A nanobody against a bacterial tetratricopeptide repeat protein

The starting design was a nanobody that sat against the helices of a bacterial tetratricopeptide repeat protein, using framework residues as well as its three CDR loops. Poses, contacts and effects on binding were all computed, and none was measured.

Target sequence: MSTETHTNASEEPVQASVSLGVADLLKEGDGLAREKKWSEALERYRAAVAFEPANAHIHFLIGSCHFKLNEGPQAREALFRAVSLDPANEKIRTWIYRITGMYPGGQVPEA

Starting nanobody: EVQLVESGGGVVQPGGSLRLSCVASRITSSIYYMAWYRQTPGNQRDWLATILGGGVKFYADSVKGRFTVSRDNAKNTVYLQMNSLRPEDTALYYCRDLLYDYWGQGTLVTVSS

Predicted complex (target, then binder):
């Protein structure tokens, strides 16, 4: 419980949110990911994607974190969202093949 | 192999509606990760909507509230319901299998008075 005696409703949560831009969140997330702190990195990437929901790269980073955490359905969802947004991106395509185990004969995991 | 065939395109007045269909070949279950795109001459294909195997759907901001993607597993078909059509929606519309990276041949939508 905090002891905030004077009310600063306009100063606390909104200013903190605005001061952490997408670039800063991605930089923090990338640093955490380099240290293999996947859950913490994911937290930063999720905050970033809230500001840029159509940014394919952020969805890709989210998917890669979910993959490292053994969260297959979430990784697939994020990676398919990324490849929808950036259809020519070979790196995203490579990850999709890796995580889905794409097989001859059309066997496809359902989400 | 997956073969995708789009249909349902045509000429419609502004404010009108069309439903596009994308039928996948019977030898695959690839309709589980599907997307719709559109393209005007000289431009890249623009993403419109995606539907995933669990029914999760995403839409481009330009079409939210007007377009709806859906799937009928029994018919191996994905649909794009397009409402409140505008002249700028005139384009060649494609469906895409996101897993195997196949594209259909497209169906033309013309929104014109």
């Amino acid at each position: 419980m905090s002891t905030e005696t004077h009310t600063n409703a306009s100063e606390e949560p909104v200013q903190a949110s605005v001061s952490l831009g997408v670039a800063d969140l991605l930089k923090e997330g990338d640093g955490l990911a380099r240290e293999k702190k996947w859950s913490e990195a994911l937290e930063r990437y999720r905050a970033a994607v809230a500001f840029e929901p159509a940014n394919a790269h952020i969805h890709f980073l989210i998917g890669s974190c979910h993959f490292k955490l053994n969260e297959g359905p979430q990784a697939r969802e994020a990676l398919f969202r990324a490849v929808s947004l950036d259809p020519a991106n070979e790196k995203i395509r490579t990850w999709i093949y890796r995580i889905t185990g794409m097989y001859p004969g059309g066997q496809v995991p359902e989400a | 192999e997956v073969q995708l065939v789009e249909s349902g395109g045509g000429v419609v007045q502004p404010g009108g509606s069309l439903r596009l269909s994308c039928v996948a070949s019977r030898i695959t279950s690839s309709i589980y990760y599907m997307a719709w795109y559109r393209q005007t001459p000289g431009n890249q294909r623009d993403w419109l909507a995606t539907i995933l195997g669990g029914g999760v759907k995403f839409y481009a901001d330009s079409v939210k509230g007007r377009f709806t993607v859906s799937r009928d597993n029994a018919k191996n078909t994905v649909y794009l319901q397009m409402n409140s059509l505008r002249p700028e929606d005139t384009a060649l519309y494609y469906c895409r299998d996101l897993l195997y990276d196949y594209w259909g041949q497209g169906t033309l939508v013309t929104v014109s008075s």

Residues are numbered sequentially along each chain, without an antibody scheme. The nanobody's Tyr33, Leu52 and Leu98 gathered around target Phe80, its Tyr37 and Thr50 hydrogen-bonded to target Ser84, and its Trp47 covered target Ser84 and Leu85. CDR3 ran past target Pro87 and Arg93 toward Met102. Each candidate mutated the nanobody and was compared with the working design, the best up to that point.

The first candidate combined R96M and L99V in CDR3. Arg96 had hydrogen-bonded to the backbone of target Val83 and Pro87, close to the like-charged Arg93, while Leu99 had rested on target Thr100 and Met102. The candidate ranked better and became the working design. Met96 still packed on target Pro87, and Val99 met Phe80 while keeping a backbone bond to Arg93. Relief of charge repulsion and new nonpolar packing may have outweighed the lost hydrogen bonds and the loss of a salt bridge from binder Asp101 to Arg93.

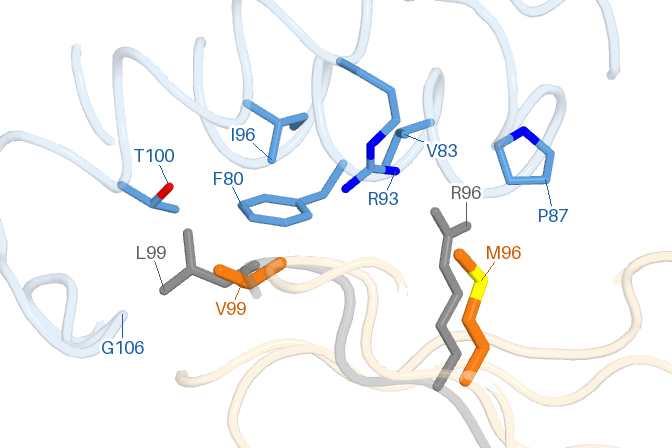
R96M and L99V near target Phe80, Pro87 and Arg93, with old side chains gray, new ones orange and target residues blue. Only one of the repeated predictions is pictured each time, with dashes for its possible hydrogen bonds; a bond that most other predictions lack is treated as absent in the text.

G53I and Y100W changed a CDR2 glycine with no steady contact and a CDR3 tyrosine that now lay against target Gly106. The predicted effect was strongly negative. No reliable pose emerged, so the cause was unclear, though either larger side chain could have been hard to accommodate.

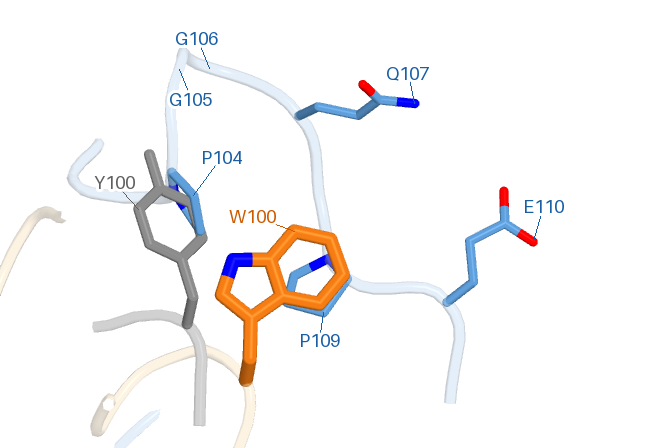
Y100W beside target Pro104, Gly105 and Gly106.

Y33S and T50Y altered the binder's ring on target Phe80 and its hydrogen bond to Ser84. This pair ranked far worse, and the model could not place it with confidence. Serine probably covered too little of Phe80, and tyrosine may have been too long for the threonine's site.

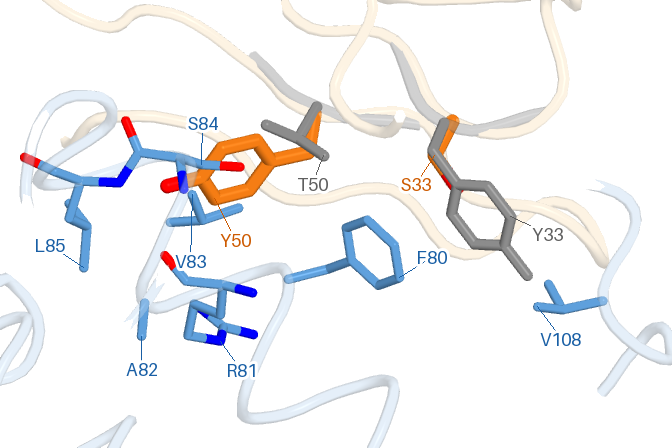
Y33S and T50Y on the earlier pose, near target Phe80 and Ser84.

Next came L52Y and D101R, at residues that packed on target Phe80 and Arg93, respectively. They were expected to hurt. Tyr52 still touched Phe80, but binder Leu98 and Val99 no longer did. Arg101 formed a salt bridge with target Glu90 while sitting close to Arg93, so repulsion and lost packing may have outweighed the new ion pair.

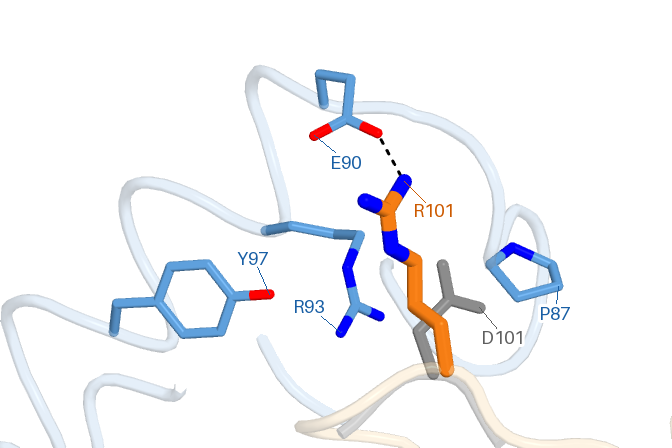
D101R with target Glu90 and Arg93.

F58Y added a hydroxyl to a ring lying on target Glu77 and Arg81, and Y100Q replaced the ring on target Gly106. The candidate ranked much worse. Its placement was uncertain, and the loss could not be assigned to either mutation.

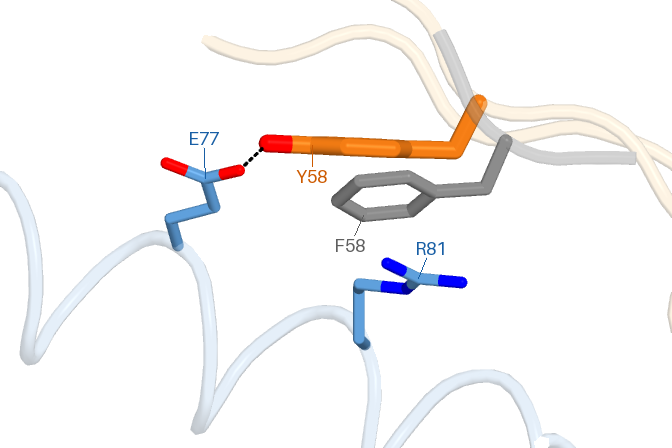
F58Y beside target Glu77 and Arg81.

M96L and V99L put leucines in place of the methionine on target Pro87 and the valine on Phe80. The predicted effect was sharply negative. The pose shifted, with Leu96 only grazing Pro87 and Leu99 making faint contact with target Phe80, Arg93, Ile96 and Thr100. Since all these binder side chains are nonpolar, shape probably mattered.

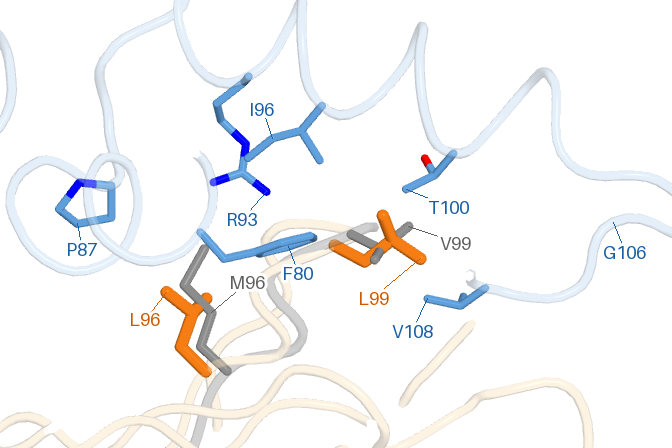
M96L and V99L near target Phe80, Pro87 and Arg93.

With F58A and Y100L, the rings on target Glu77 and Arg81 and on Gly106 both became aliphatic. This was expected to hurt badly. No dependable pose was found, perhaps because neither replacement offered a broad, flat packing surface.

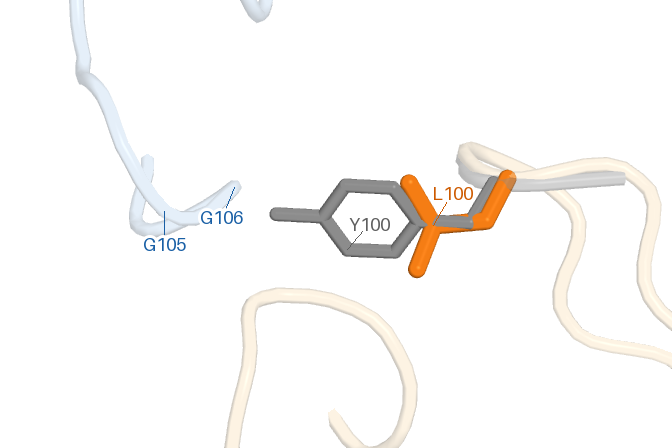
Y100L on the earlier pose, beside target Gly105 and Gly106.

Y32V and G53T concerned the periphery, where Tyr32 had just brushed target Glu110 and Gly53 had no regular partner. The candidate ranked worse. The pose moved, and neither new residue held a contact, which left the decline unexplained.

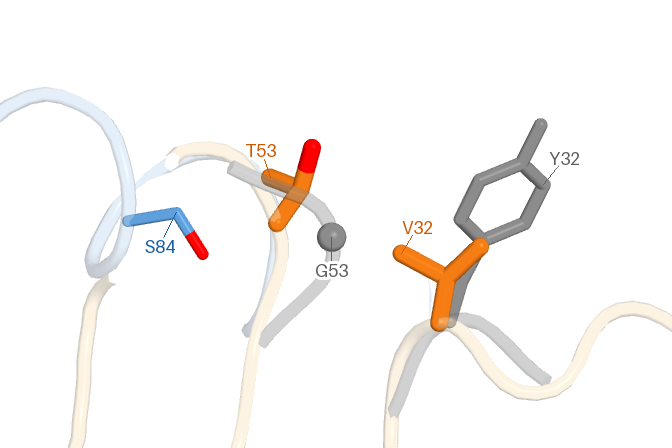
Y32V and G53T near target Ser84, with the old binder laid onto the new pose.

Y33K and L52F changed two residues that both packed on target Phe80. The predicted effect was heavily negative, with no settled pose. A charged lysine may have suited this nonpolar patch poorly, and phenylalanine may have crowded it.

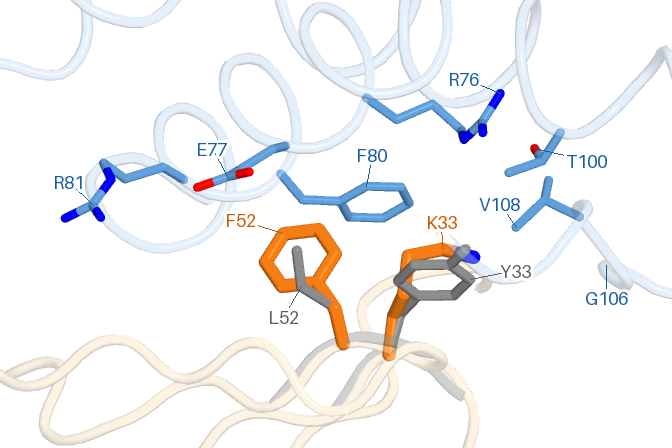
Y33K and L52F on the earlier pose, around target Phe80.

Y33L and T50Q again addressed the contacts with target Phe80 and Ser84. They ranked far below the working design and gave no trustworthy pose. Leucine kept nonpolar character and glutamine could still hydrogen-bond, so matching the general chemistry was apparently insufficient.

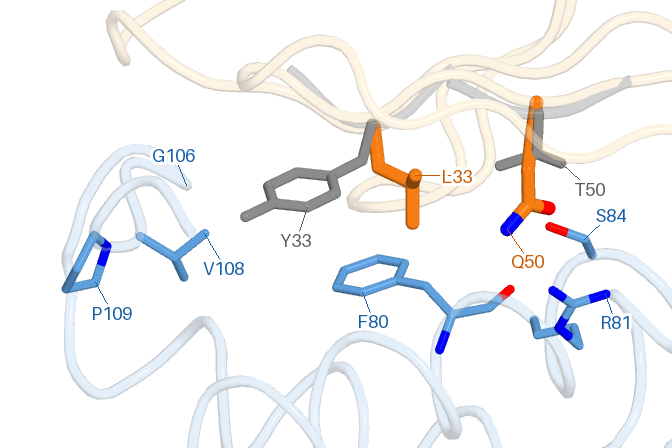
Y33L and T50Q on the earlier pose, near target Phe80 and Ser84.

Y33F removed a hydroxyl and V99L added a carbon, both at residues touching target Phe80. These small changes were expected to hurt greatly. The complex was not confidently modelled. Leu99 had accompanied an earlier large loss, so this result did not establish a need for the hydroxyl.

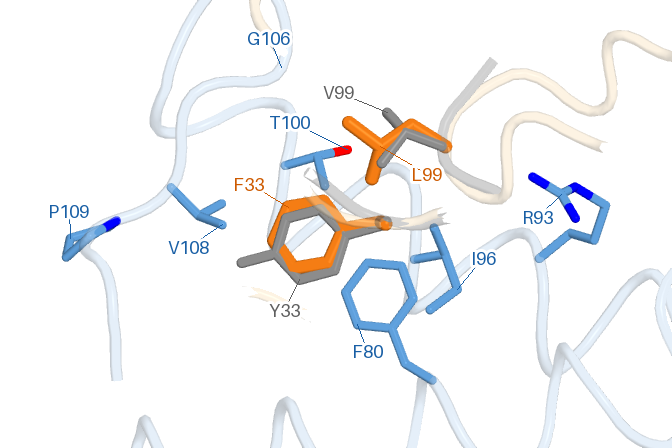
Y33F and V99L on the earlier pose, near target Phe80 and Ile96.

T28L, at a CDR1 position without lasting contact, was paired with Y33L at the ring on target Phe80. The candidate ranked far worse and again lacked a credible pose. Losing Tyr33 was the likelier cause, as every candidate that replaced it had fared similarly.

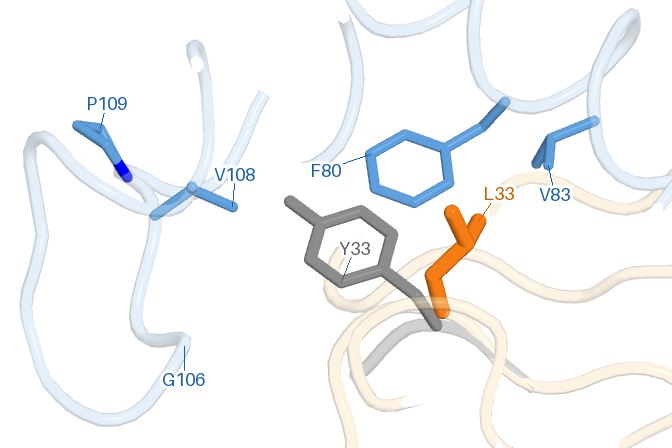
Y33L on the earlier pose, beside target Phe80 and Val83.

T50I removed the hydroxyl bonded to target Ser84, and L52A trimmed a side chain on Phe80. The predicted effect was strongly negative. The nanobody adopted a different pose, with Ile50 on target Phe80 and Met102 and Ala52 scarcely reaching Phe80 and Ser84. The lost bond and packing had probably helped set the original orientation.

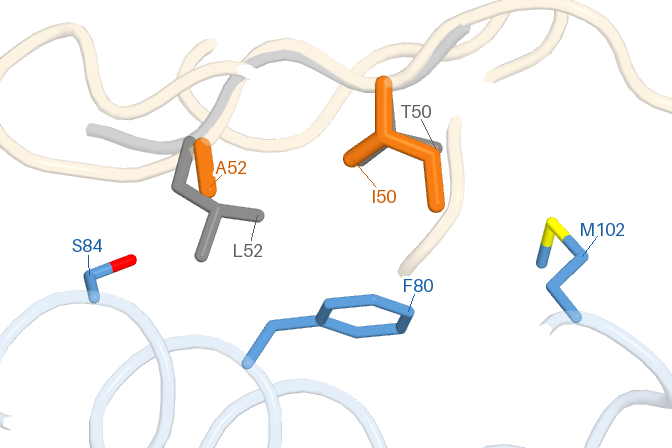
T50I and L52A near target Phe80, Ser84 and Met102, with the old binder laid onto the new pose.

G53I returned at its noncontacting site, now with D101Q at the aspartate lying against target Arg93. The pair was expected to help and joined the working design. Gln101 packed on target Pro87 and Arg93 and hydrogen-bonded to the Pro87 backbone. Binder Tyr33 gained target Thr100 and binder Leu98 gained Ser84, although the backbone bonds from Leu98 and Val99 to Arg93 were lost. Ile53 made no steady contact, so glutamine was the likelier contributor. That isoleucine was tolerated here also cast suspicion on the earlier Y100W.

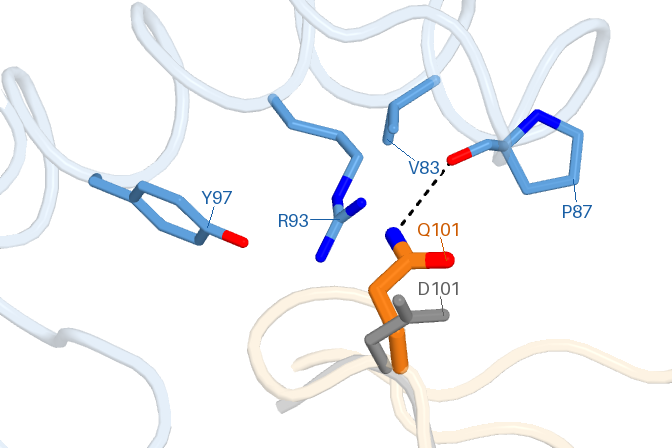
D101Q with target Pro87 and Arg93.

I31T changed a CDR1 residue with no steady partner, while Q101G removed the side chain on target Pro87 and Arg93. This candidate ranked better, and both mutations were carried forward. Thr31 made no lasting contact and Gly101 hardly touched Arg93, but binder Leu98 and Val99 regained their backbone bonds to Arg93, and Val99 reached target Ile96. The recent contacts with target Thr100 and Ser84 disappeared, as did one between binder Tyr100 and target Tyr103. Glycine may have let CDR3 settle more favorably.

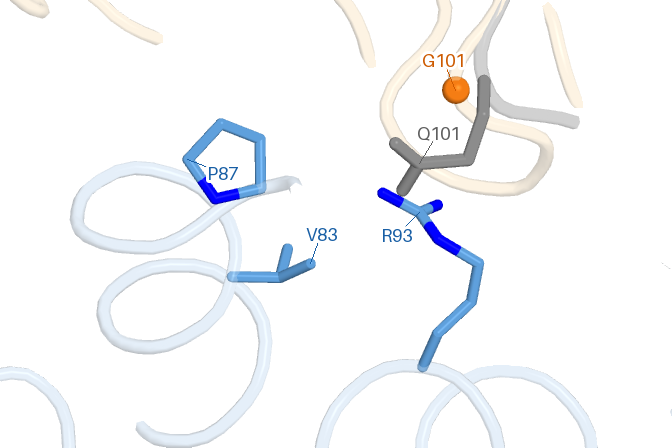
Q101G beside target Pro87 and Arg93.

V99P and G101R replaced the valine on target Phe80, Ile96 and Met102 and the glycine near Arg93. They were expected to hurt considerably. Pro99 kept its backbone bond but lost Ile96. Arg101 bonded to target Glu90 and the Pro87 backbone, again beside the positive Arg93. Binder Leu98 lost target Val83, and binder Tyr100 lost target Tyr97 and its bond to the Met102 backbone, suggesting a disturbed loop.

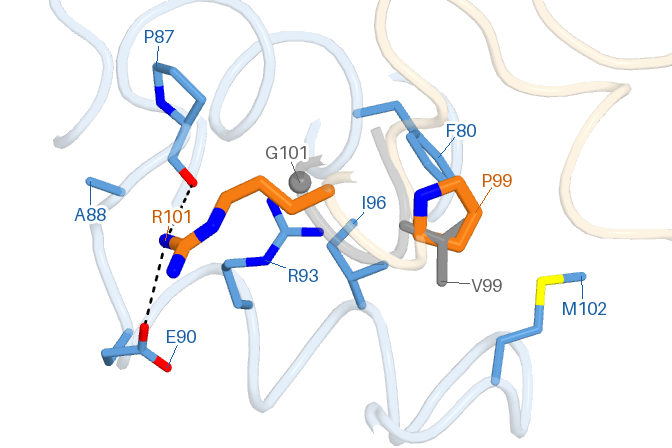
V99P and G101R among target Phe80, Glu90, Arg93 and Ile96.

S30Y and G101E enlarged residues that only skimmed target Met102 and Arg93, respectively. The candidate ranked far worse. In a different pose, Tyr30 had no stable contact and Glu101 formed a salt bridge with target Arg76 instead of Arg93. That bridge apparently did not compensate for leaving the earlier arrangement.

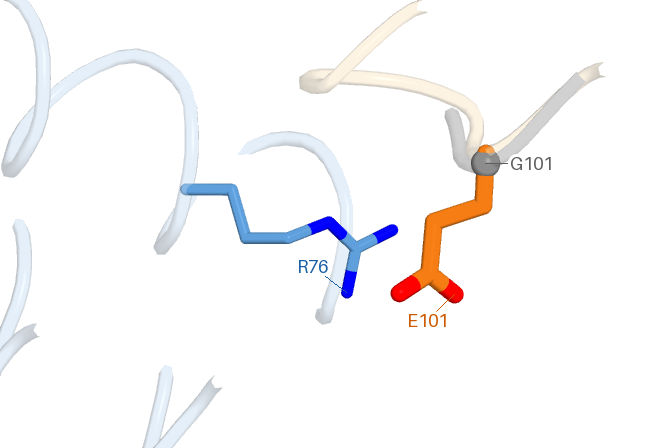
G101E with target Arg76, with the old binder laid onto the new pose.

The best design overall carried I31T, G53I, R96M, L99V and D101G. It ranked far better than the start, with a confidently predicted interface.

Final nanobody: EVQLVESGGGVVQPGGSLRLSCVASRITSSTYYMAWYRQTPGNQRDWLATILIGGVKFYADSVKGRFTVSRDNAKNTVYLQMNSLRPEDTALYYCMDLVYGYWGQGTLVTVSS

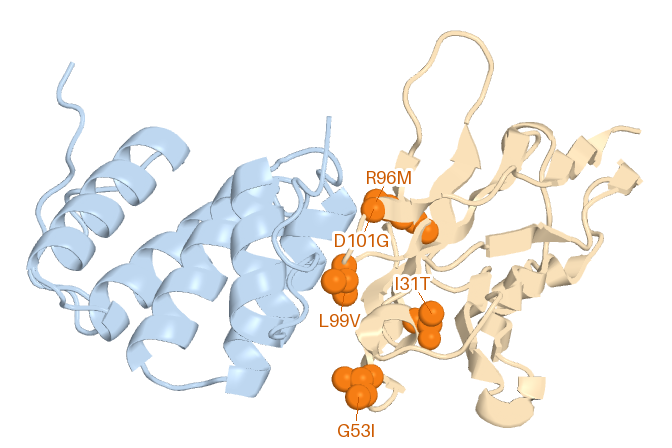
The final complex, with the target pale blue, the binder pale orange and side chains that differ from the start as orange spheres.

Mutations always came in pairs, so preferences at single positions remained inferences. The predictions favored nonpolar cover for target Phe80 from binder Tyr33, Leu52, Leu98 and the compact Val99. They favored hydrogen bonds to target Ser84 from the small Thr50 and from Tyr37, with Trp47 packed alongside. Binder Phe58 supplied a ring over target Glu77 and Arg81, and binder Tyr100 supplied one against target Tyr97, Met102 and Pro104, along with a bond to the Met102 backbone. Near target Pro87 and Arg93, the preference was for a neutral, flexible methionine at binder position 96, backbone hydrogen bonds from 98 and 99, and glycine or, less favorably, glutamine at 101. The predictions argued against replacing Tyr33, Thr50, Leu52, Phe58 or Tyr100, putting leucine or proline at 99, and placing charge at 101, even where it made a salt bridge.